A tyrosine in a loop, beside a short strand and a cluster of nonpolar side chains, marks this site on CMP-N,N'-diacetyllegionaminic acid synthase from the Terrabacteria group. The binder is a nanobody. All structures and binding effects here come from computation, not measurement.

Target: MATDQAPKIPAIRHCILEVEKLSRRVYDVIVELDATSPLRTPDDIVEAVRLLEEKKVSNVITGAPARRSPYFNLVEINESGTAVLSKTLPNPVFRRQDAPKCYDMNASIYVWKRDTLIANDTVFFKDTQLYVMPIERSVDIDSELDFELVKLLIEKRRPHYDE

Starting nanobody: QVQLVESGGGLVQAGGSLRLSCAASGSILGDLRMGWYRQAPGKQRELVATITSSGNIKYADSVKGRFTISRDNAKNTVYLQMNSLKPEDTAVYYCRHLPLGGFLIESYWGQGTQVTVSS

Modelled complex:
């Protein structure tokens, strides 16, 4: 269902407990990185960890400004076969800038307090924070097109003196 | 494994200065971040200042303009220059690093270095 990232938590928990047993060390913050998000930078990891530390929260997830809004142009097909907006507001909003800001999760970086990860099977808590990444660092490789996009974005990171 | 040892603490009058050192037992060139934290009696540990491998520096609001973090990669040492000290800065100060492969951050913090600011 909508929290498909949550099913990996029991496996991550098992790995952490095994690592602690084998290393004979205790950890209090866990960072999990997605292998298919190649454009995240070391600074993204640092900032996600900093956000957890400064806000003193249970976890941090990552995402980017959304390309679609559930209030304007993200629709569902209901049981009657009718297209409807995924989310409505009590009062109509006619301009996108007046609607709540939305973000696409990119699953690039997850940061947890250890005890939160050990005790819970969810990714969302009352205090979950979002580290916002720019769209160009949020590309996920799912297809040949994504791979070509990543190659182009990497080329743009080079200094311009090569021209 | 790299061990970090804090030093340079002491007793100082308000308005005074101290420089803390964080000496690493091995290379810290690959670290993503070095950081200073502090814990006052009866309070939670808080982040004070960080410096990344790319040179990005950030400070807690309570110390901006008074504290300066720096690093000397040749000496494997990170410094915290503390000026215009206030009694509120009294705490045990700790340094930590986030290694390049730092997916697990240990719970152990070491002994730290005591800073006491008297009125």
């Amino acid at each position: 269902m909508a929290t498909d990232q949550a099913p990996k938590i029991p496996a991550i928990r098992h790995c952490i407990l095994e690592v602690e047993k084998l290393s004979r060390r205790v950890y209090d913050v866990i960072v999990e990185l997605d292998a298919t998000s190649p454009l995240r930078t070391p600074d993204d990891i640092v900032e996600a960890v900093r956000l957890l530390e400064e806000k003193k929260v249970s976890n941090v997830i990552t995402g980017a400004p959304a390309r679609r809004s559930p209030y304007f142009n993200l629709v569902e097909i209901n049981e009657s076969g009718t297209a409807v907006l995924s989310k409505t507001l009590p009062n109509p909003v006619f301009r996108r800038q007046d609607a709540p800001k939305c973000y696409d999760m990119n699953a690039s970086i997850y940061v947890w307090k250890r005890d939160t990860l050990i005790a819970n099977d969810t990714v969302f808590f009352k205090d979950t924070q979002l580290y916002v990444m720019p769209i160009e660092r949020s590309v996920d490789i799912d297809s040949e097109l994504d791979f070509e996009l990543v190659k182009l974005l990497i080329e743009k990171r080079r200094p311009h003196y090569d021209e | 494994q790299v061990q970090l040892v804090e030093s340079g603490g002491g007793l100082v009058q308000a308005g005074g200065s101290l420089r803390l050192s964080c000496a690493a037992s091995g290379s810290i060139l690959g670290d993503l971040r070095m950081g200073w934290y502090r814990q006052a009696p009866g309070k939670q540990r808080e982040l004070v200042a960080t410096i990344t491998s790319s040179g990005n520096i950030k400070y807690a609001d309570s110390v901006k303009g008074r504290f300066t973090i720096s690093r000397d990669n040749a000496k494997n040492t990170v410094y915290l220059q503390m000026n215009s000290l206030k009694p509120e800065d009294t705490a045990v100060y700790y340094c930590r690093h986030l290694p390049l492969g730092g997916f697990l951050i240990e719970s152990y913090w070491g002994q730290g270095t005591q800073v006491t600011v008297s009125s």

Numbering runs sequentially along each chain, without an antibody scheme. Residues are the nanobody's unless marked as the target's, and the parent is the best design so far.

## Mutant 1

Q: L32 touches target P42, S54 hydrogen-bonds to target D43, F103 contacts target V31 and L33, and S107 contacts target V26 and D28. What does L32I+S54G+F103V+S107L do?

A: It ranks far lower, with no reliable pose. Removing two hydrogen-bonding hydroxyls may contribute.

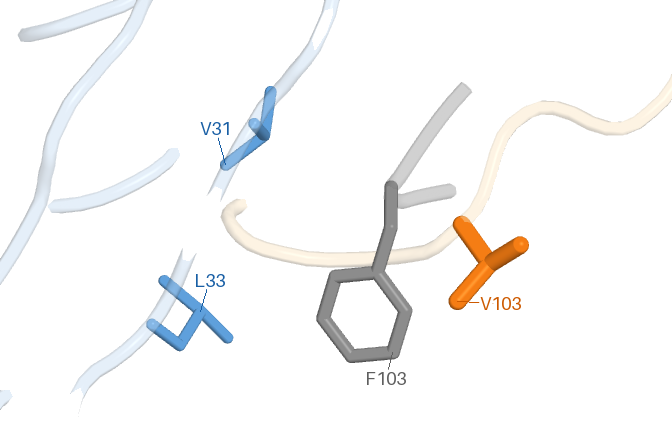
F103V near target V31 and L33, overlaid on the parent's pose, with the old side chain gray, the new orange and target residues blue. Here and below, any dashes link polar atoms that lie close in one sampled model; some don't hold up in repeat predictions, and the text doesn't count them.

## Mutant 2

Q: S54 bonds to target D43, while K58 forms a salt bridge with target E47 and lies against target R50. How does S54N+K58D fare?

A: The modelled interaction gets weaker, and the pose is uncertain. Aspartate may be repelled by target E47.

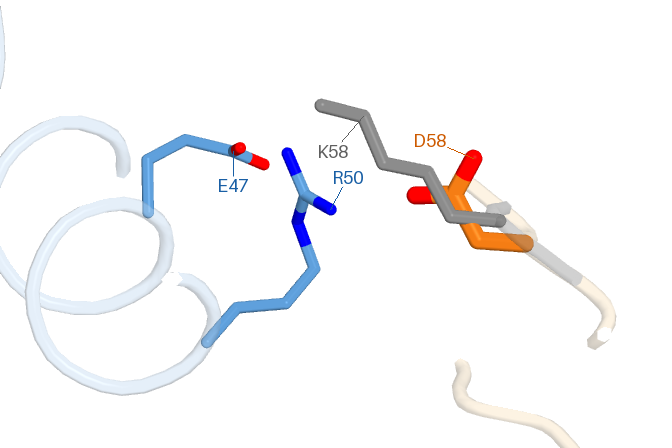
K58D with target E47 and R50.

## Mutant 3

Q: I105 and S107 make backbone hydrogen bonds along target V26, D28 and V29. What about I105H+S107W?

A: This pair is predicted to impair binding greatly. No dependable pose emerges, but the rings may fit poorly where two backbones run so close.

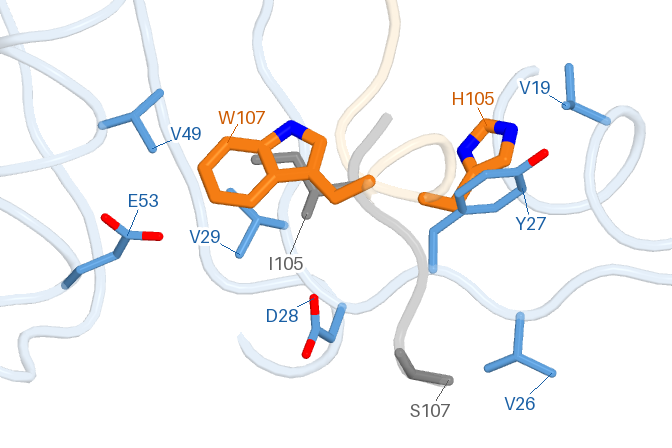
I105H+S107W on the parent's pose, near target V26, D28 and V29.

## Mutant 4

Q: R33 touches target V46 and pairs with target E53. F103 rests on target L33, L104 on target I16, V19, Y27 and I30, and I105 on target V29. What follows from R33E+F103I+L104F+I105L?

A: The modelled interaction gets much stronger, and this becomes the parent. In a shifted pose, E33 forms a salt bridge with target R50. I103 packs against target I30 and V31, F104 occupies the same patch as the leucine, and L105 reaches target V29, V31 and V49. Backbone bonds to target V29 and V31 persist. T52 and N56 gain contacts with target D43, while Y37 loses its bond to target E53.

Fuller nonpolar packing and the new charge pair could both help, though no edit is tested alone.

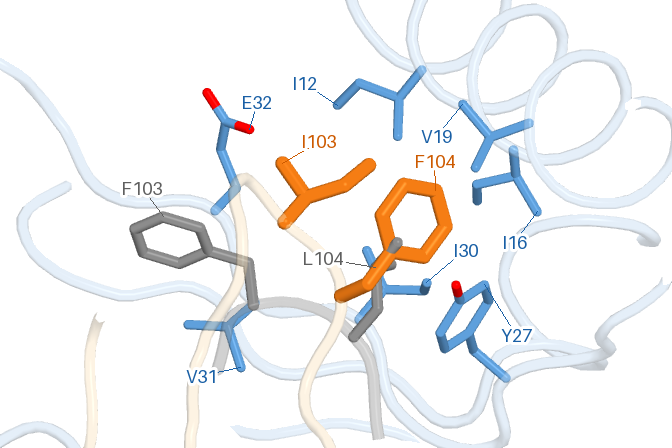
L104F+F103I with target I16, V19, Y27, I30 and V31.

## Mutant 5

Q: T50 grazes target R50, and G102 target V31. L105 sits among target valines, and E106 pairs with target R25 beside target Y27. Where does T50N+G102W+L105S+E106M rank?

A: Far lower. The pose shifts: S105 bonds to the backbone of target V31 instead of V29, M106 moves onto the nonpolar patch, and W102 finds no steady partner. Losing the leucine and the salt bridge may let CDR3 slide along the strand.

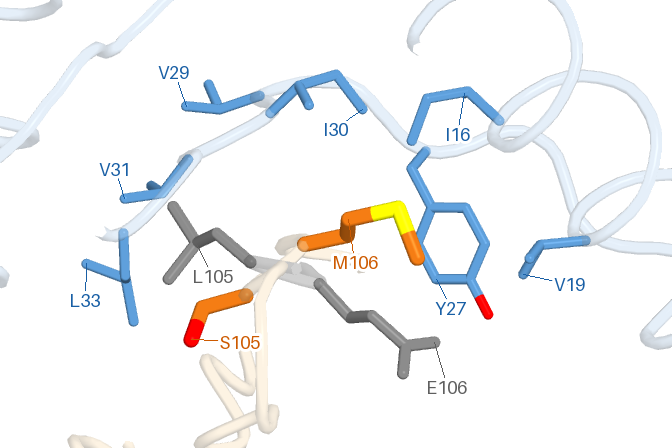
L105S+E106M near target Y27, V29 and V31, with the parent overlaid on the new pose.

## Mutant 6

Q: N56 bonds to target D43, I103 touches target I30 and V31, F104 covers the nonpolar patch, and E106 pairs with target R25. What does N56S+I103V+F104H+E106D bring?

A: By the model, it is much less likely to bind, and its placement is unclear. Polar histidine probably suits the patch poorly, and the other side chains all lose reach.

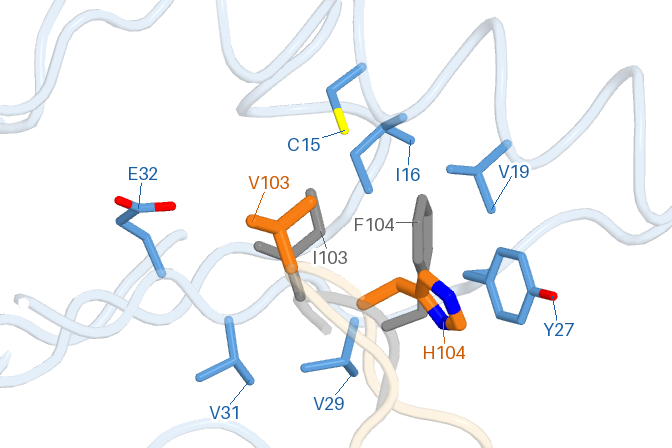
I103V+F104H with target I16, V19, Y27 and V31.

## Mutant 7

Q: N56 both bonds to and packs against target D43, while G102 brushes target V31. How does N56S+G102S compare?

A: It ranks far lower. S56 keeps the hydrogen bond without the packing, and I103 stops packing against target V31. These small changes do not readily explain so large a drop.

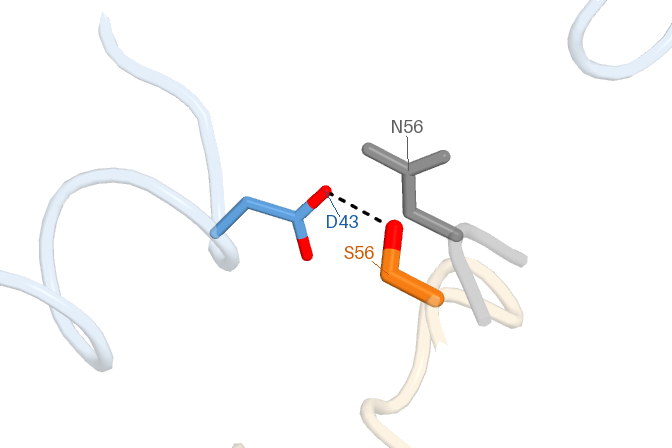
N56S beside target D43.

## Mutant 8

Q: N56 contacts target D43, while its neighbour I57 has no steady target partner. What happens with N56T+I57L?

A: The pair is predicted to improve binding and is carried forward. T56 keeps both the bond and the packing, and L57 still makes no lasting contact. The contacts leave the gain unexplained.

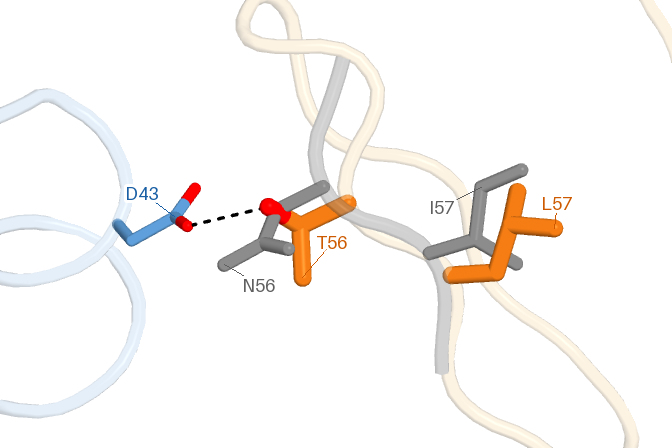
N56T+I57L with target D43.

## Mutant 9

Q: T52 bonds to target D43, S54 skims target P42 and D43, F104 covers the patch, and E106 pairs with target R25. What about T52M+S54A+F104W+E106Y?

A: The modelled interaction gets much weaker, leaving no trustworthy pose. The edits remove a hydrogen-bonding group and a charge, and tryptophan may be too large for the patch.

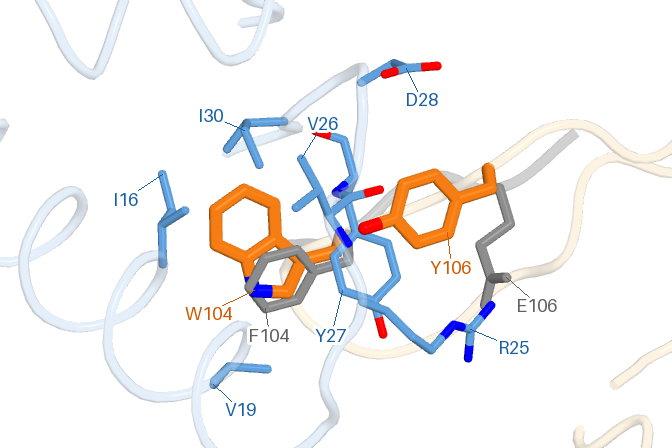
F104W+E106Y on the parent's pose, near target I16, R25 and Y27.

## Mutant 10

Q: L32 touches target I45, and L100 target V31. R96 and E106 form salt bridges with target E53 and R25, respectively. How does L32Y+R96S+L100F+E106Y do?

A: Binding is predicted to suffer badly, and the pose is unresolved. Losing both charge pairs is a plausible cause.

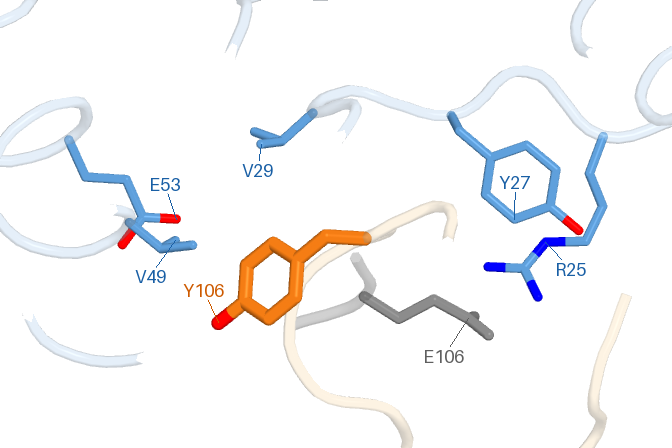
E106Y with target R25 and Y27.

## Mutant 11

Q: L29 has no steady target contact, and S54 only skims target P42 and D43. Does L29A+S54E matter?

A: Yes, it ranks far lower, without a reliable pose. Glutamate may repel target D43, or L29 may support CDR1 from within.

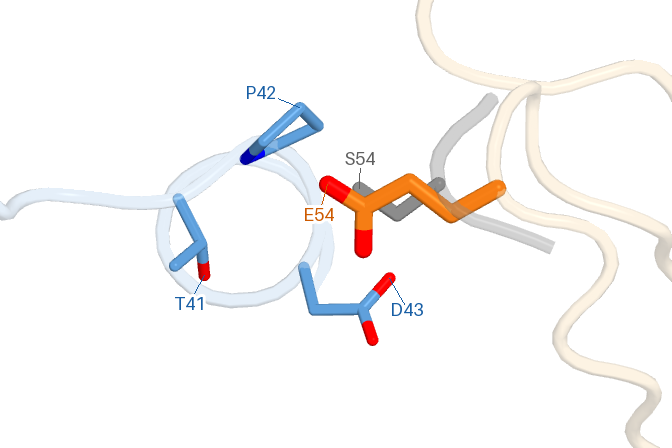
S54E with target T41, P42 and D43.

## Mutant 12

Q: L32 meets target I45, T52 target D43 and V46, L105 target V29 and V49, and E106 target R25. What comes of L32F+T52H+L105Y+E106Q?

A: The model finds it much less likely to bind and cannot place it confidently. The new rings may crowd the interface, and glutamine cannot keep the salt bridge.

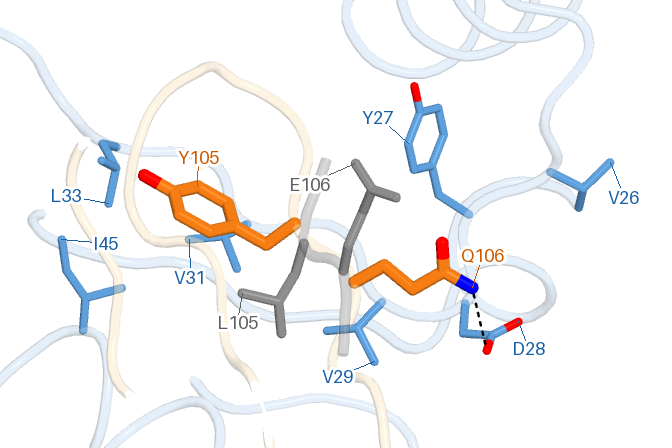
L105Y+E106Q with target Y27, V29 and V31.

## Mutant 13

Q: K58 lies against the like-charged target R50, and F104 against the nonpolar patch. What is the effect of K58Y+F104R?

A: The modelled interaction weakens sharply, with no settled pose. Putting a charge on the patch probably costs more than any relief from repulsion at position 58.

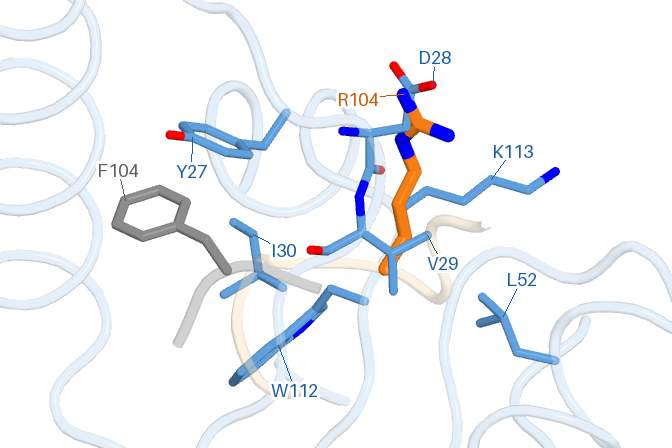
F104R on the parent's pose, near target Y27, V29 and I30.

## Mutant 14

Q: S53 grazes target P42, K58 touches target R50, F104 covers the patch, and L105 bonds to the backbone of target V29. Where does S53Y+K58F+F104P+L105M land?

A: It ranks far below the parent, its pose uncertain. Proline removes the aromatic surface and may distort the neighbouring backbone pairing.

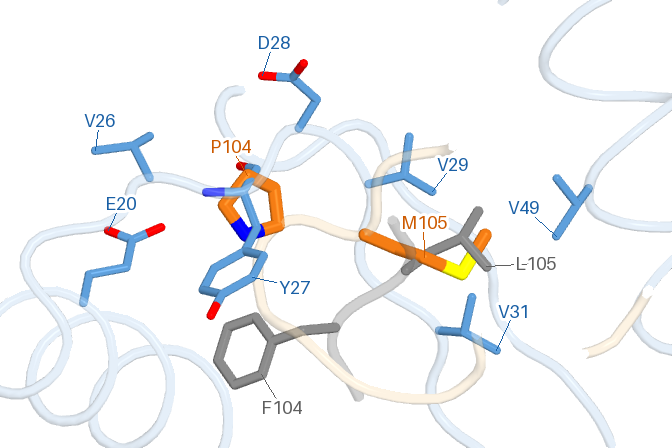
F104P+L105M on the parent's pose, near target Y27, V29 and V49.

## Mutant 15

Q: M34 makes no steady target contact, and S54 lightly touches target P42 and D43. What does M34Q+S54L change?

A: Predicted binding is about the same, so the parent stays. L54 packs against target P42 and D43, while T56 loses its packing on the latter. The two effects may cancel.

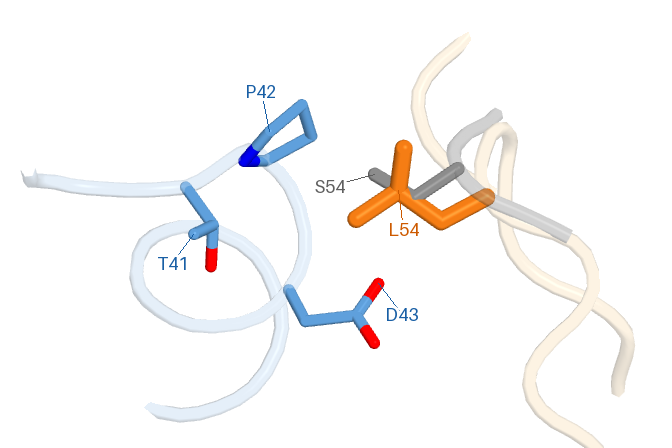
S54L with target T41, P42 and D43.

## What the target wants

The best design is mutant 8, which carries R33E+N56T+I57L+F103I+L104F+I105L. It ranks far higher than the start, with moderate confidence in its predicted interface.

Final nanobody: QVQLVESGGGLVQAGGSLRLSCAASGSILGDLEMGWYRQAPGKQRELVATITSSGTLKYADSVKGRFTISRDNAKNTVYLQMNSLKPEDTAVYYCRHLPLGGIFLESYWGQGTQVTVSS

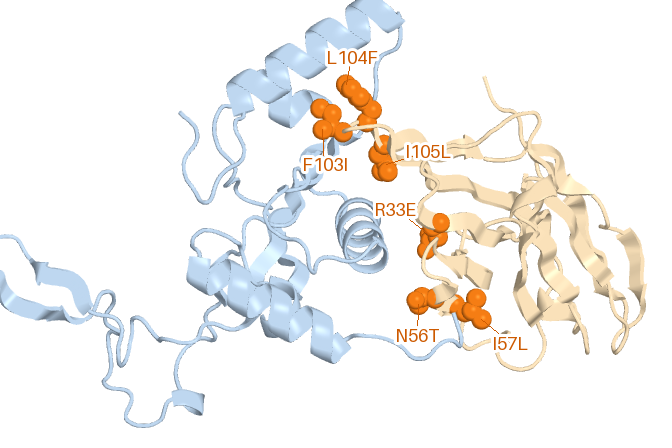
The final complex, with the target pale blue, the nanobody pale orange and side chains that differ from the start as orange spheres.

The predictions favor a CDR3 that pairs its backbone with target V29 and V31 and carries nonpolar side chains: aliphatic I103 and L105, with F104 between them on target I16, V19, Y27 and I30. L32 and L100 add packing on target I45 and V31.

Around this core, they favor complementary charges: E33 for target R50, R96 for target E53 and E106 for target R25. The small hydroxyl side chains of T52 and T56 suit target D43.

Because edits come in groups, the warnings are tentative. The predictions argue against polar, charged or proline residues at 104, polar replacements at 105, loss of the glutamate at 106, and an acid beside target D43.